# Design review: a nanobody against SpoIIAA-like

The target was SpoIIAA-like from Reichenbachiella: MDYSDRIKIILHKGKEIYYFDFSELRADEHPWLMEIGFNQALKTNPKKIRYISNVAKTRLNLESKEKASEIFDILKEKGIEYKGAVIGITGIQRLIVSAIDRDTYFTNSLEKAKDWLVEH

The starting nanobody, numbered sequentially like the target, was: QVQLVESGGGLVQAGGSLRLSCAASGFTVSDDDVGWYRQAPGKEREFVAAISVLTDSTYYADSVKGRFTISRDNAKNTVYLQMNSLKPEDTAVYYCAVNLGFSRYRPGVYSYWGQGTQVTVSS

Predicted structure:
Amino acid sequence: MDYSDRIKIILHKGKEIYYFDFSELRADEHPWLMEIGFNQALKTNPKKIRYISNVAKTRLNLESKEKASEIFDILKEKGIEYKGAVIGITGIQRLIVSAIDRDTYFTNSLEKAKDWLVEH
Amino acid sequence: QVQLVESGGGLVQAGGSLRLSCAASGFTVSDDDVGWYRQAPGKEREFVAAISVLTDSTYYADSVKGRFTISRDNAKNTVYLQMNSLKPEDTAVYYCAVNLGFSRYRPGVYSYWGQGTQVTVSS
């Protein structure tokens, strides 16, 4: 499985955005891929992680929620700011993400997600 | 450069056990996320198990939970997959892989694969 198009860094208006394509995953795959994405982001020695999470056609479960919370606690302990936009989420699953990070921006537009992350 | 070499595959009866090894060079298994994947004939390659460094966690596909255990030996730079209670549906070529890549001039994460080791489970 090659993740080159799934987990990458984008330069937008002079700022780095970490792009995580978590679309079309089995539920047991999402926590592992999220670990890869954030681990690789941390290796760039960031002060702030601006990220986009595309979860279209992926069911988020309790393990995904718990793992995201664990990762964000590590970022906080390291003094690393983070700001996220989520694409492709619908209905009840928005509540799962908001419970993890209340400041999350929801959109179906990649361009709006990129603009919001660099403006805030 | 990055190299991964799998070993420990073979033929085993259903209910038996095998331990696979993934010897790594060109990166350190305690610093990077290593996973096991498998491919059965006529099927797509699928995730089996992984060990992460960020949260120091292990992950398992639902089909192997409770039967397979991933571990690493940092002194030997090696990752293991202990496979117990093997079933015929576990028959596949098993691969280890590491995902590396993020930088400003290499913007994506790329997978580096071993050549694989065959596991055959007879009924």
């Amino acid at each position: 499985m090659d993740y080159s198009d799934r987990i990458k860094i984008i330069l937008h208006k002079g700022k780095e955005i970490y792009y995580f394509d978590f679309s079309e995953l089995r539920a047991d795959e999402h926590p592992w891929l999220m670990e890869i994405g954030f681990n690789q982001a941390l290796k760039t020695n960031p002060k702030k992680i601006r990220y986009i999470s595309n979860v279209a056609k992926t069911r988020l479960n309790l393990e995904s929620k718990e793992k995201a919370s664990e990762i964000f606690d590590i970022l906080k302990e390291k003094g690393i700011e983070y700001k996220g936009a989520v694409i492709g989420i619908t209905g009840i699953q928005r509540l799962i993400v908001s419970a993890i990070d209340r400041d999350t921006y929801f959109t179906n537009s990649l361009e709006k997600a990129k603009d919001w992350l660099v403006e805030h | 450069q990055v190299q991964l070499v799998e070993s420990g595959g073979g033929l085993v009866q259903a209910g038996g056990s095998l331990r696979l090894s993934c010897a790594a060079s060109g990166f350190t298994v305690s610093d990077d996320d290593v996973g096991w994947y498998r491919q059965a004939p006529g099927k797509e390659r699928e995730f089996v198990a992984a060990i992460s460094v960020l949260t120091d966690s292990t992950y398992y596909a639902d089909s192997v939970k409770g039967r397979f255990t991933i571990s690493r030996d940092n002194a030997k730079n090696t990752v293991y997959l202990q496979m117990n209670s093997l079933k015929p549906e576990d028959t596949a070529v098993y691969y280890c892989a590491v995902n590396l890549g993020f930088s400003r001039y290499r913007p994506g994460v790329y997978s580096y694969w071993g050549q694989g080791t065959q596991v055959t489970v007879s009924s």

All structures and binding effects described here came from prediction, not measurement.

## N99D and V109L

Carrying N99D and V109L in CDR3, the binder was predicted to bind far worse than its parent, the best design so far. N99 had touched target I36 and hydrogen-bonded through backbone to Q40, while V109 had paired with the target backbone at S4 and I7. The variant had no reliable pose to explain the loss.

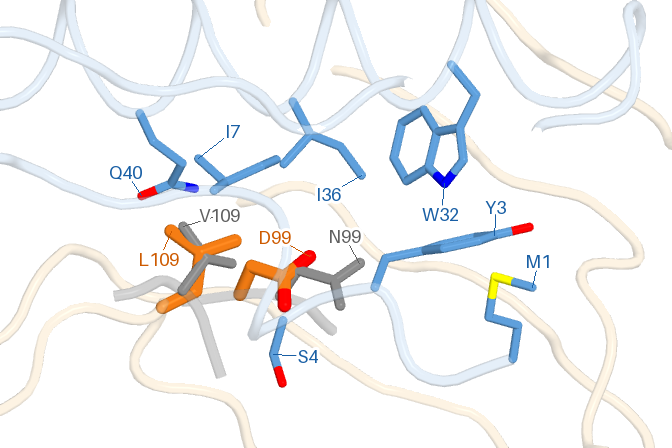
N99D and V109L near target I7, I36 and Q40, with old side chains gray, new ones orange and target residues blue. These views use one predicted model apiece and draw its polar contacts as dashes; the description keeps to bonds found in a majority of the models.

## D33V and V109G

D33V with V109G produced much looser predicted binding than the parent. In CDR1, valine reached target I36 but could not keep aspartate's hydrogen bond to N39. Glycine at 109 gave up the backbone pairing and the packing against target I7 and Q40. Either loss could have been responsible.

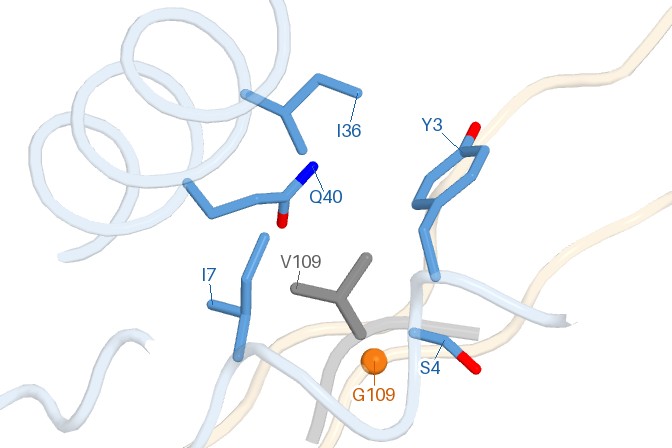
V109G near target S4, I7 and Q40.

## T28S and V109L

The T28S and V109L changes helped predicted binding, and this variant became the parent. Binder position 28 had no lasting target contact either way. L109 kept the backbone bond to target I7 and the packing on I7 and Q40, while binder D31 gained a backbone bond to N39. These small shifts did not clearly explain the gain, but leucine's acceptance here pointed to N99D as the earlier liability.

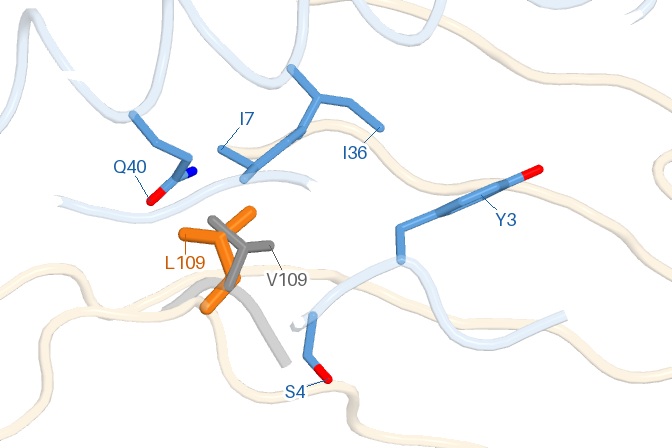
V109L near target Y3, I7 and Q40.

## L54G and L109F

The variant with L54G and L109F was modelled to bind far worse, and its pose was uncertain. CDR2's L54 had nestled among F38, N39, L42, I71 and I74, a largely hydrophobic patch between target helices. Glycine may have left that patch uncovered, or phenylalanine may have been too bulky beside target I7.

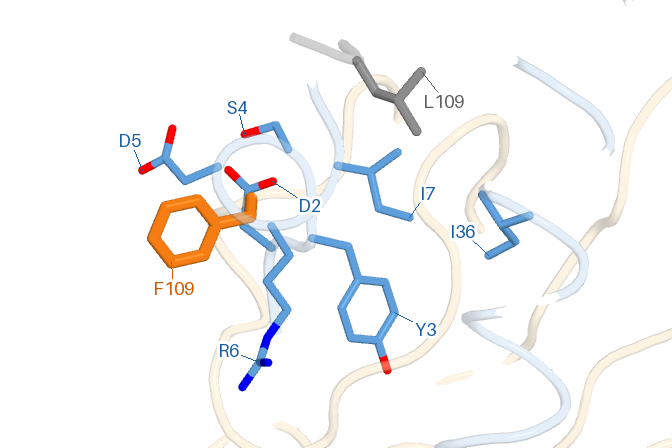
L109F near target S4, I7 and I36, with the variant laid onto the earlier pose.

## D31L and D33A

D31L with D33A was classed as strongly reducing predicted affinity, and no dependable pose emerged. In CDR1, D31 had made backbone hydrogen bonds to target N39 and K43, and D33 had bonded to N39. Removing these acids plausibly spoiled the loop's match to a polar, positively charged spot.

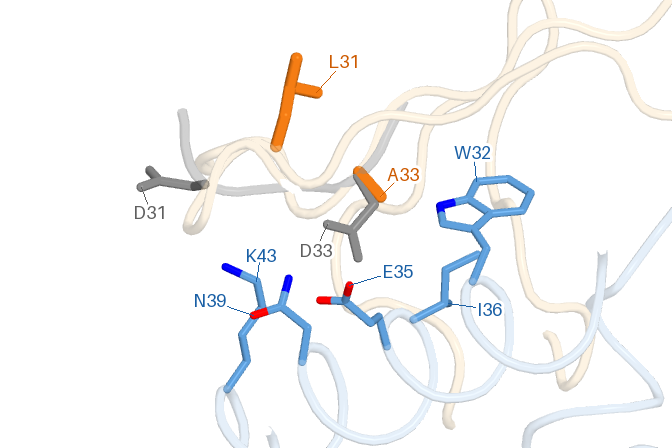
D31L and D33A near target N39 and K43, with the variant laid onto the earlier pose.

## S103Y and S111Y

Carrying S103Y and S111Y in CDR3, the binder was expected to be far weaker than the parent. Position 103 stayed out of steady contact. S111 had hydrogen-bonded to target D2, whereas tyrosine only grazed Y3, S4 and I36. CDR2 also lost packing on target F38 and K67, so the added bulk may have disturbed the wider fit.

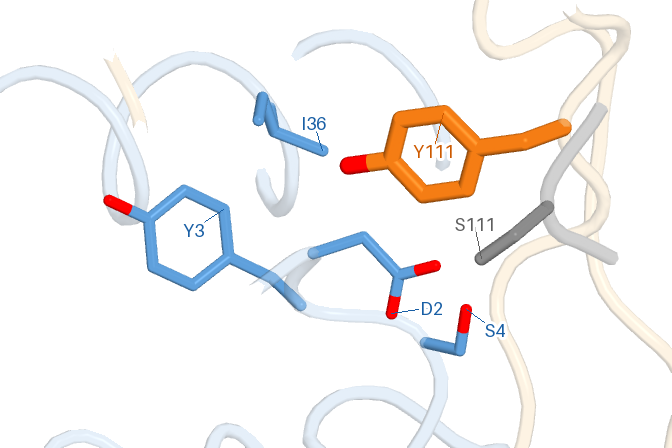
S111Y near target D2, Y3, S4 and I36.

## L54A and L100D

With L54A and L100D, the binder was computed to bind far worse, with no trustworthy pose. Alanine was probably too short to cover the patch around target L42, I71 and I74. CDR3's L100 had only brushed target Q40, although adding a charge there could also have hurt.

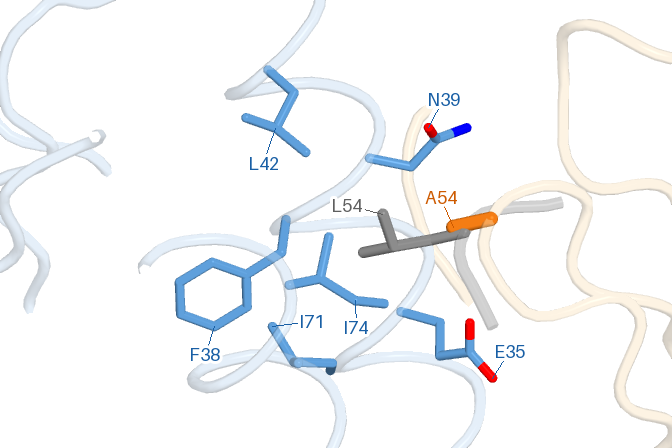
L54A near target F38, L42, I71 and I74, with the variant laid onto the earlier pose.

## L54Q and P107S

Compared with the parent, L54Q and P107S gave much looser predicted binding. Polar Q54 still touched target N39 and L42 but lost F38, I71 and I74, suggesting that length alone could not replace leucine. In CDR3, S107 touched target K8 but lost proline's packing and backbone bond with I9. New framework salt bridges to target R26 and E63 evidently did not compensate.

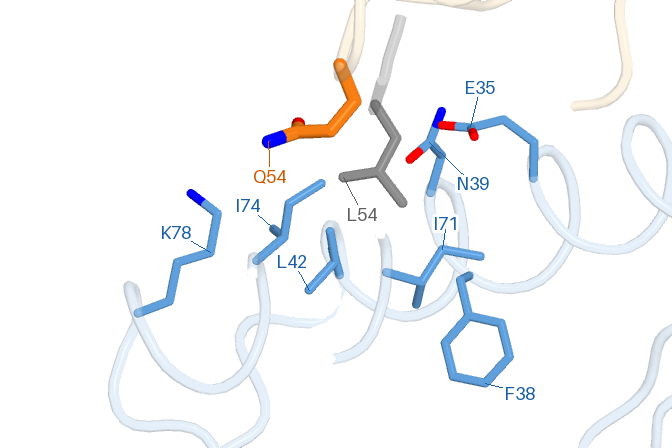
L54Q near target F38, L42, I71 and I74.

## L100H and F102S

The L100H and F102S changes badly hurt predicted binding. CDR3's F102 had lain against target I7, K8, I9, Y18, Q40, A41 and T44, where strands met a helix. Serine merely skimmed target K43 and T44, H100 hardly reached K43, and CDR1 lost hydrogen bonds. Removing the ring seemed the likelier cause, though it was not tested alone.

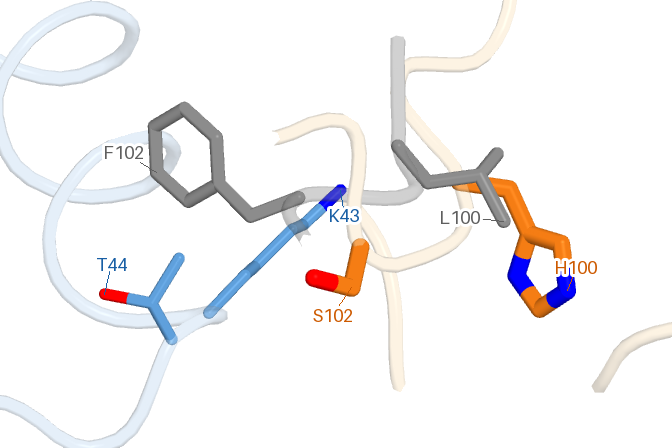
L100H and F102S near target K43 and T44, with the old binder laid onto the new pose.

## F102Y and L109H

The variant with F102Y and L109H was predicted to bind far worse and could not be placed reliably. Both changes brought polar groups to largely hydrophobic contacts around target I7. The hydroxyl may have crowded F102's site, or histidine may have fitted poorly at 109.

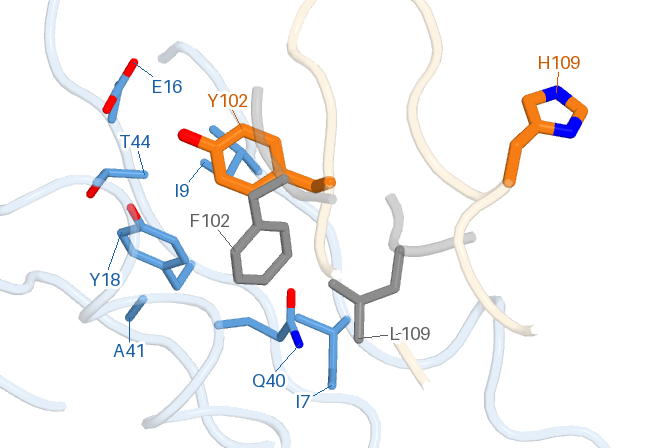
F102Y and L109H near target I7, I9, Y18 and Q40.

## S52G and V53T

S52G with V53T, both in CDR2, was classed as enhancing predicted affinity and became the parent. G52 gave up serine's hydrogen bond to target E35, but the backbone at binder T53 and L54 now bonded to that glutamate. T53 also hydrogen-bonded to target N39, which valine had scarcely touched. Glycine may have made room for E35 while threonine added a suitable polar group.

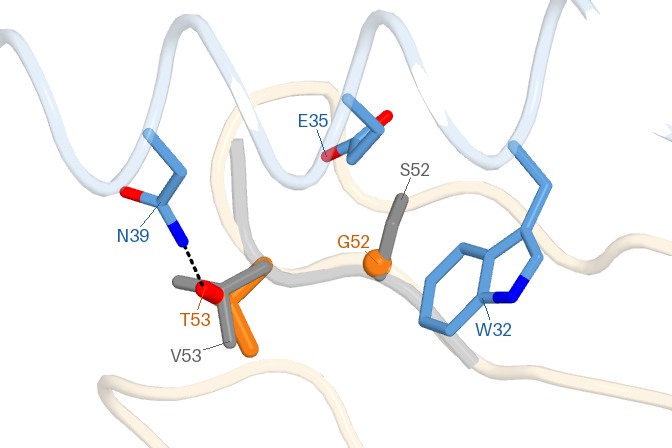
S52G and V53T near target W32, E35 and N39.

## Y59D and S111A

Carrying Y59D and S111A, the binder was expected to be far weaker, and its pose was unresolved. CDR2's Y59 had rested on target P31, W32, E35 and K67 and hydrogen-bonded to E35 and K67. Aspartate removed the ring and risked repelling E35, while A111 lacked the hydroxyl that had bonded to target D2.

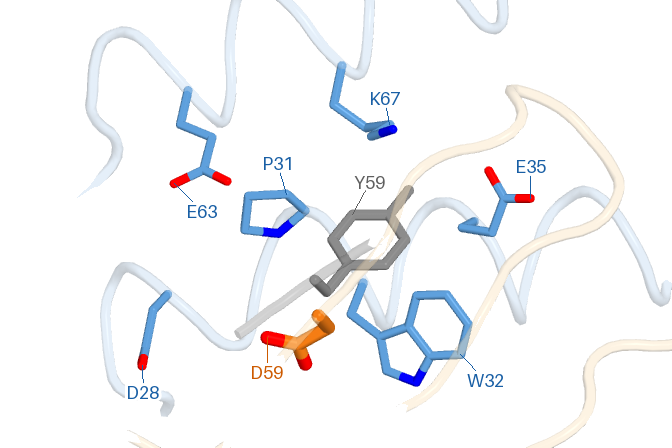
Y59D near target P31, W32, E35 and K67.

## S57K and Y59W

With S57K and Y59W in CDR2, the binder was modelled to bind far worse than the parent. K57 exchanged a hydrogen bond to target K67 for a salt bridge with E70. W59 preserved tyrosine's packing but not its bonds to target E35 and K67. An aromatic ring and a new charge pair apparently could not replace the hydroxyl network.

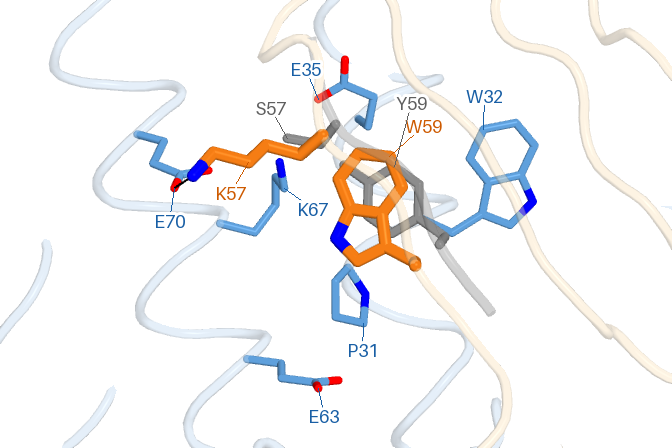
S57K and Y59W near target E35, K67 and E70.

## D33L and N99D

D33L with N99D produced much looser computed binding. L33 removed a like-charge approach to target E35 and added packing on I36, but lost the hydrogen bond to N39. Position 99 touched the target only lightly before and after, so local contacts said little about N99D. Hydrogen bonds to target K43, Q40 and I9 also disappeared.

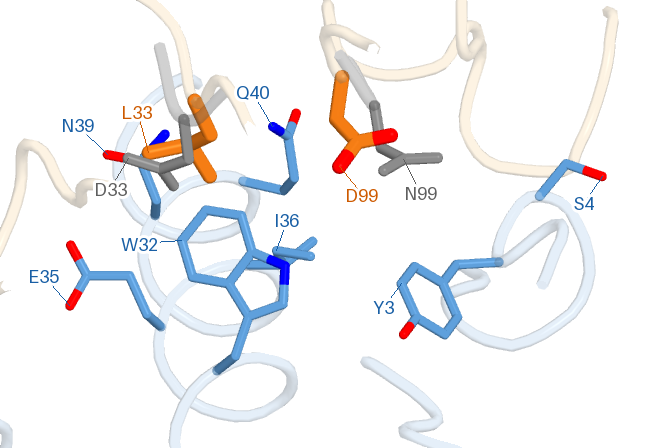
D33L and N99D near target E35, I36, N39 and Q40.

## Y59S and L109I

The Y59S and L109I changes sharply hurt predicted binding. S59 barely reached target K67, losing tyrosine's packing and hydrogen bonds. I109 retained leucine's contacts and added a backbone bond to target D5, making Y59S the more likely cause.

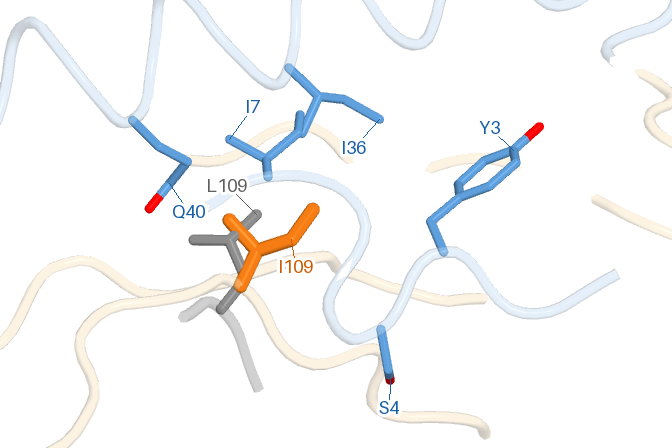
L109I near target S4, I7 and Q40.

## P107G and L109I

The variant with P107G and L109I was predicted to bind better than the parent and was kept. G107 lost proline's packing on target I9 but preserved the backbone bond. I109 held its contacts with target I7 and Q40 and added packing on Y3, to which framework Y37 now hydrogen-bonded. The gain could not be assigned to either change, but isoleucine's acceptance further implicated Y59S in the previous variant.

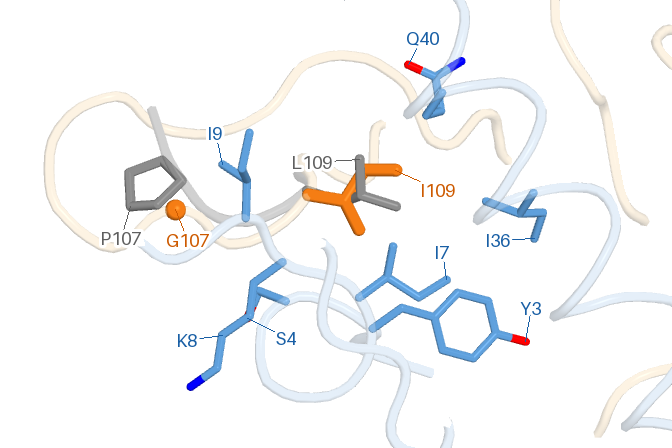
P107G and L109I near target Y3, I7, I9 and Q40.

## The resulting design and the target's preferences

The best design carried T28S, S52G, V53T, P107G and V109I. It had a confidently modelled interface and was predicted to bind far better than the start.

Its sequence was: QVQLVESGGGLVQAGGSLRLSCAASGFSVSDDDVGWYRQAPGKEREFVAAIGTLTDSTYYADSVKGRFTISRDNAKNTVYLQMNSLKPEDTAVYYCAVNLGFSRYRGGIYSYWGQGTQVTVSS

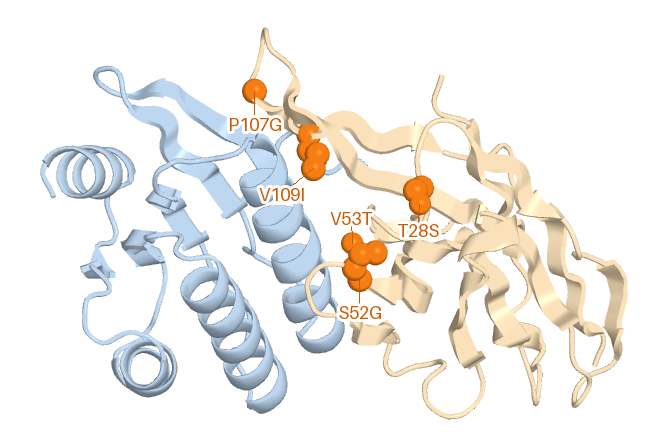
The final complex, with the target pale blue, the binder pale orange and side chains that differ from the start as orange spheres.

Changes always came in pairs, so preferences at single positions remained inferences. The predictions favored hydrophobic anchors at binder L54, between the target helices, and F102, against target I9 and Y18. They also favored leucine or isoleucine at 109 beside target I7, with CDR3 backbone pairing to I7 and I9. Framework Y37 and F47, left unchanged throughout, contacted target W32.

Around target E35, N39 and K67, the predictions favored polar partners: binder D33, G52 together with T53, the hydroxyls of T55 and S57, and Y59 with both its ring and hydroxyl. Binder D32 supplied a salt bridge to target K43.

The predictions disfavored variants with small or polar residues at 54, nonpolar residues at 33, aspartate at 99, glycine or aromatic rings at 109, or any tested replacement of Y59, F102 or S111.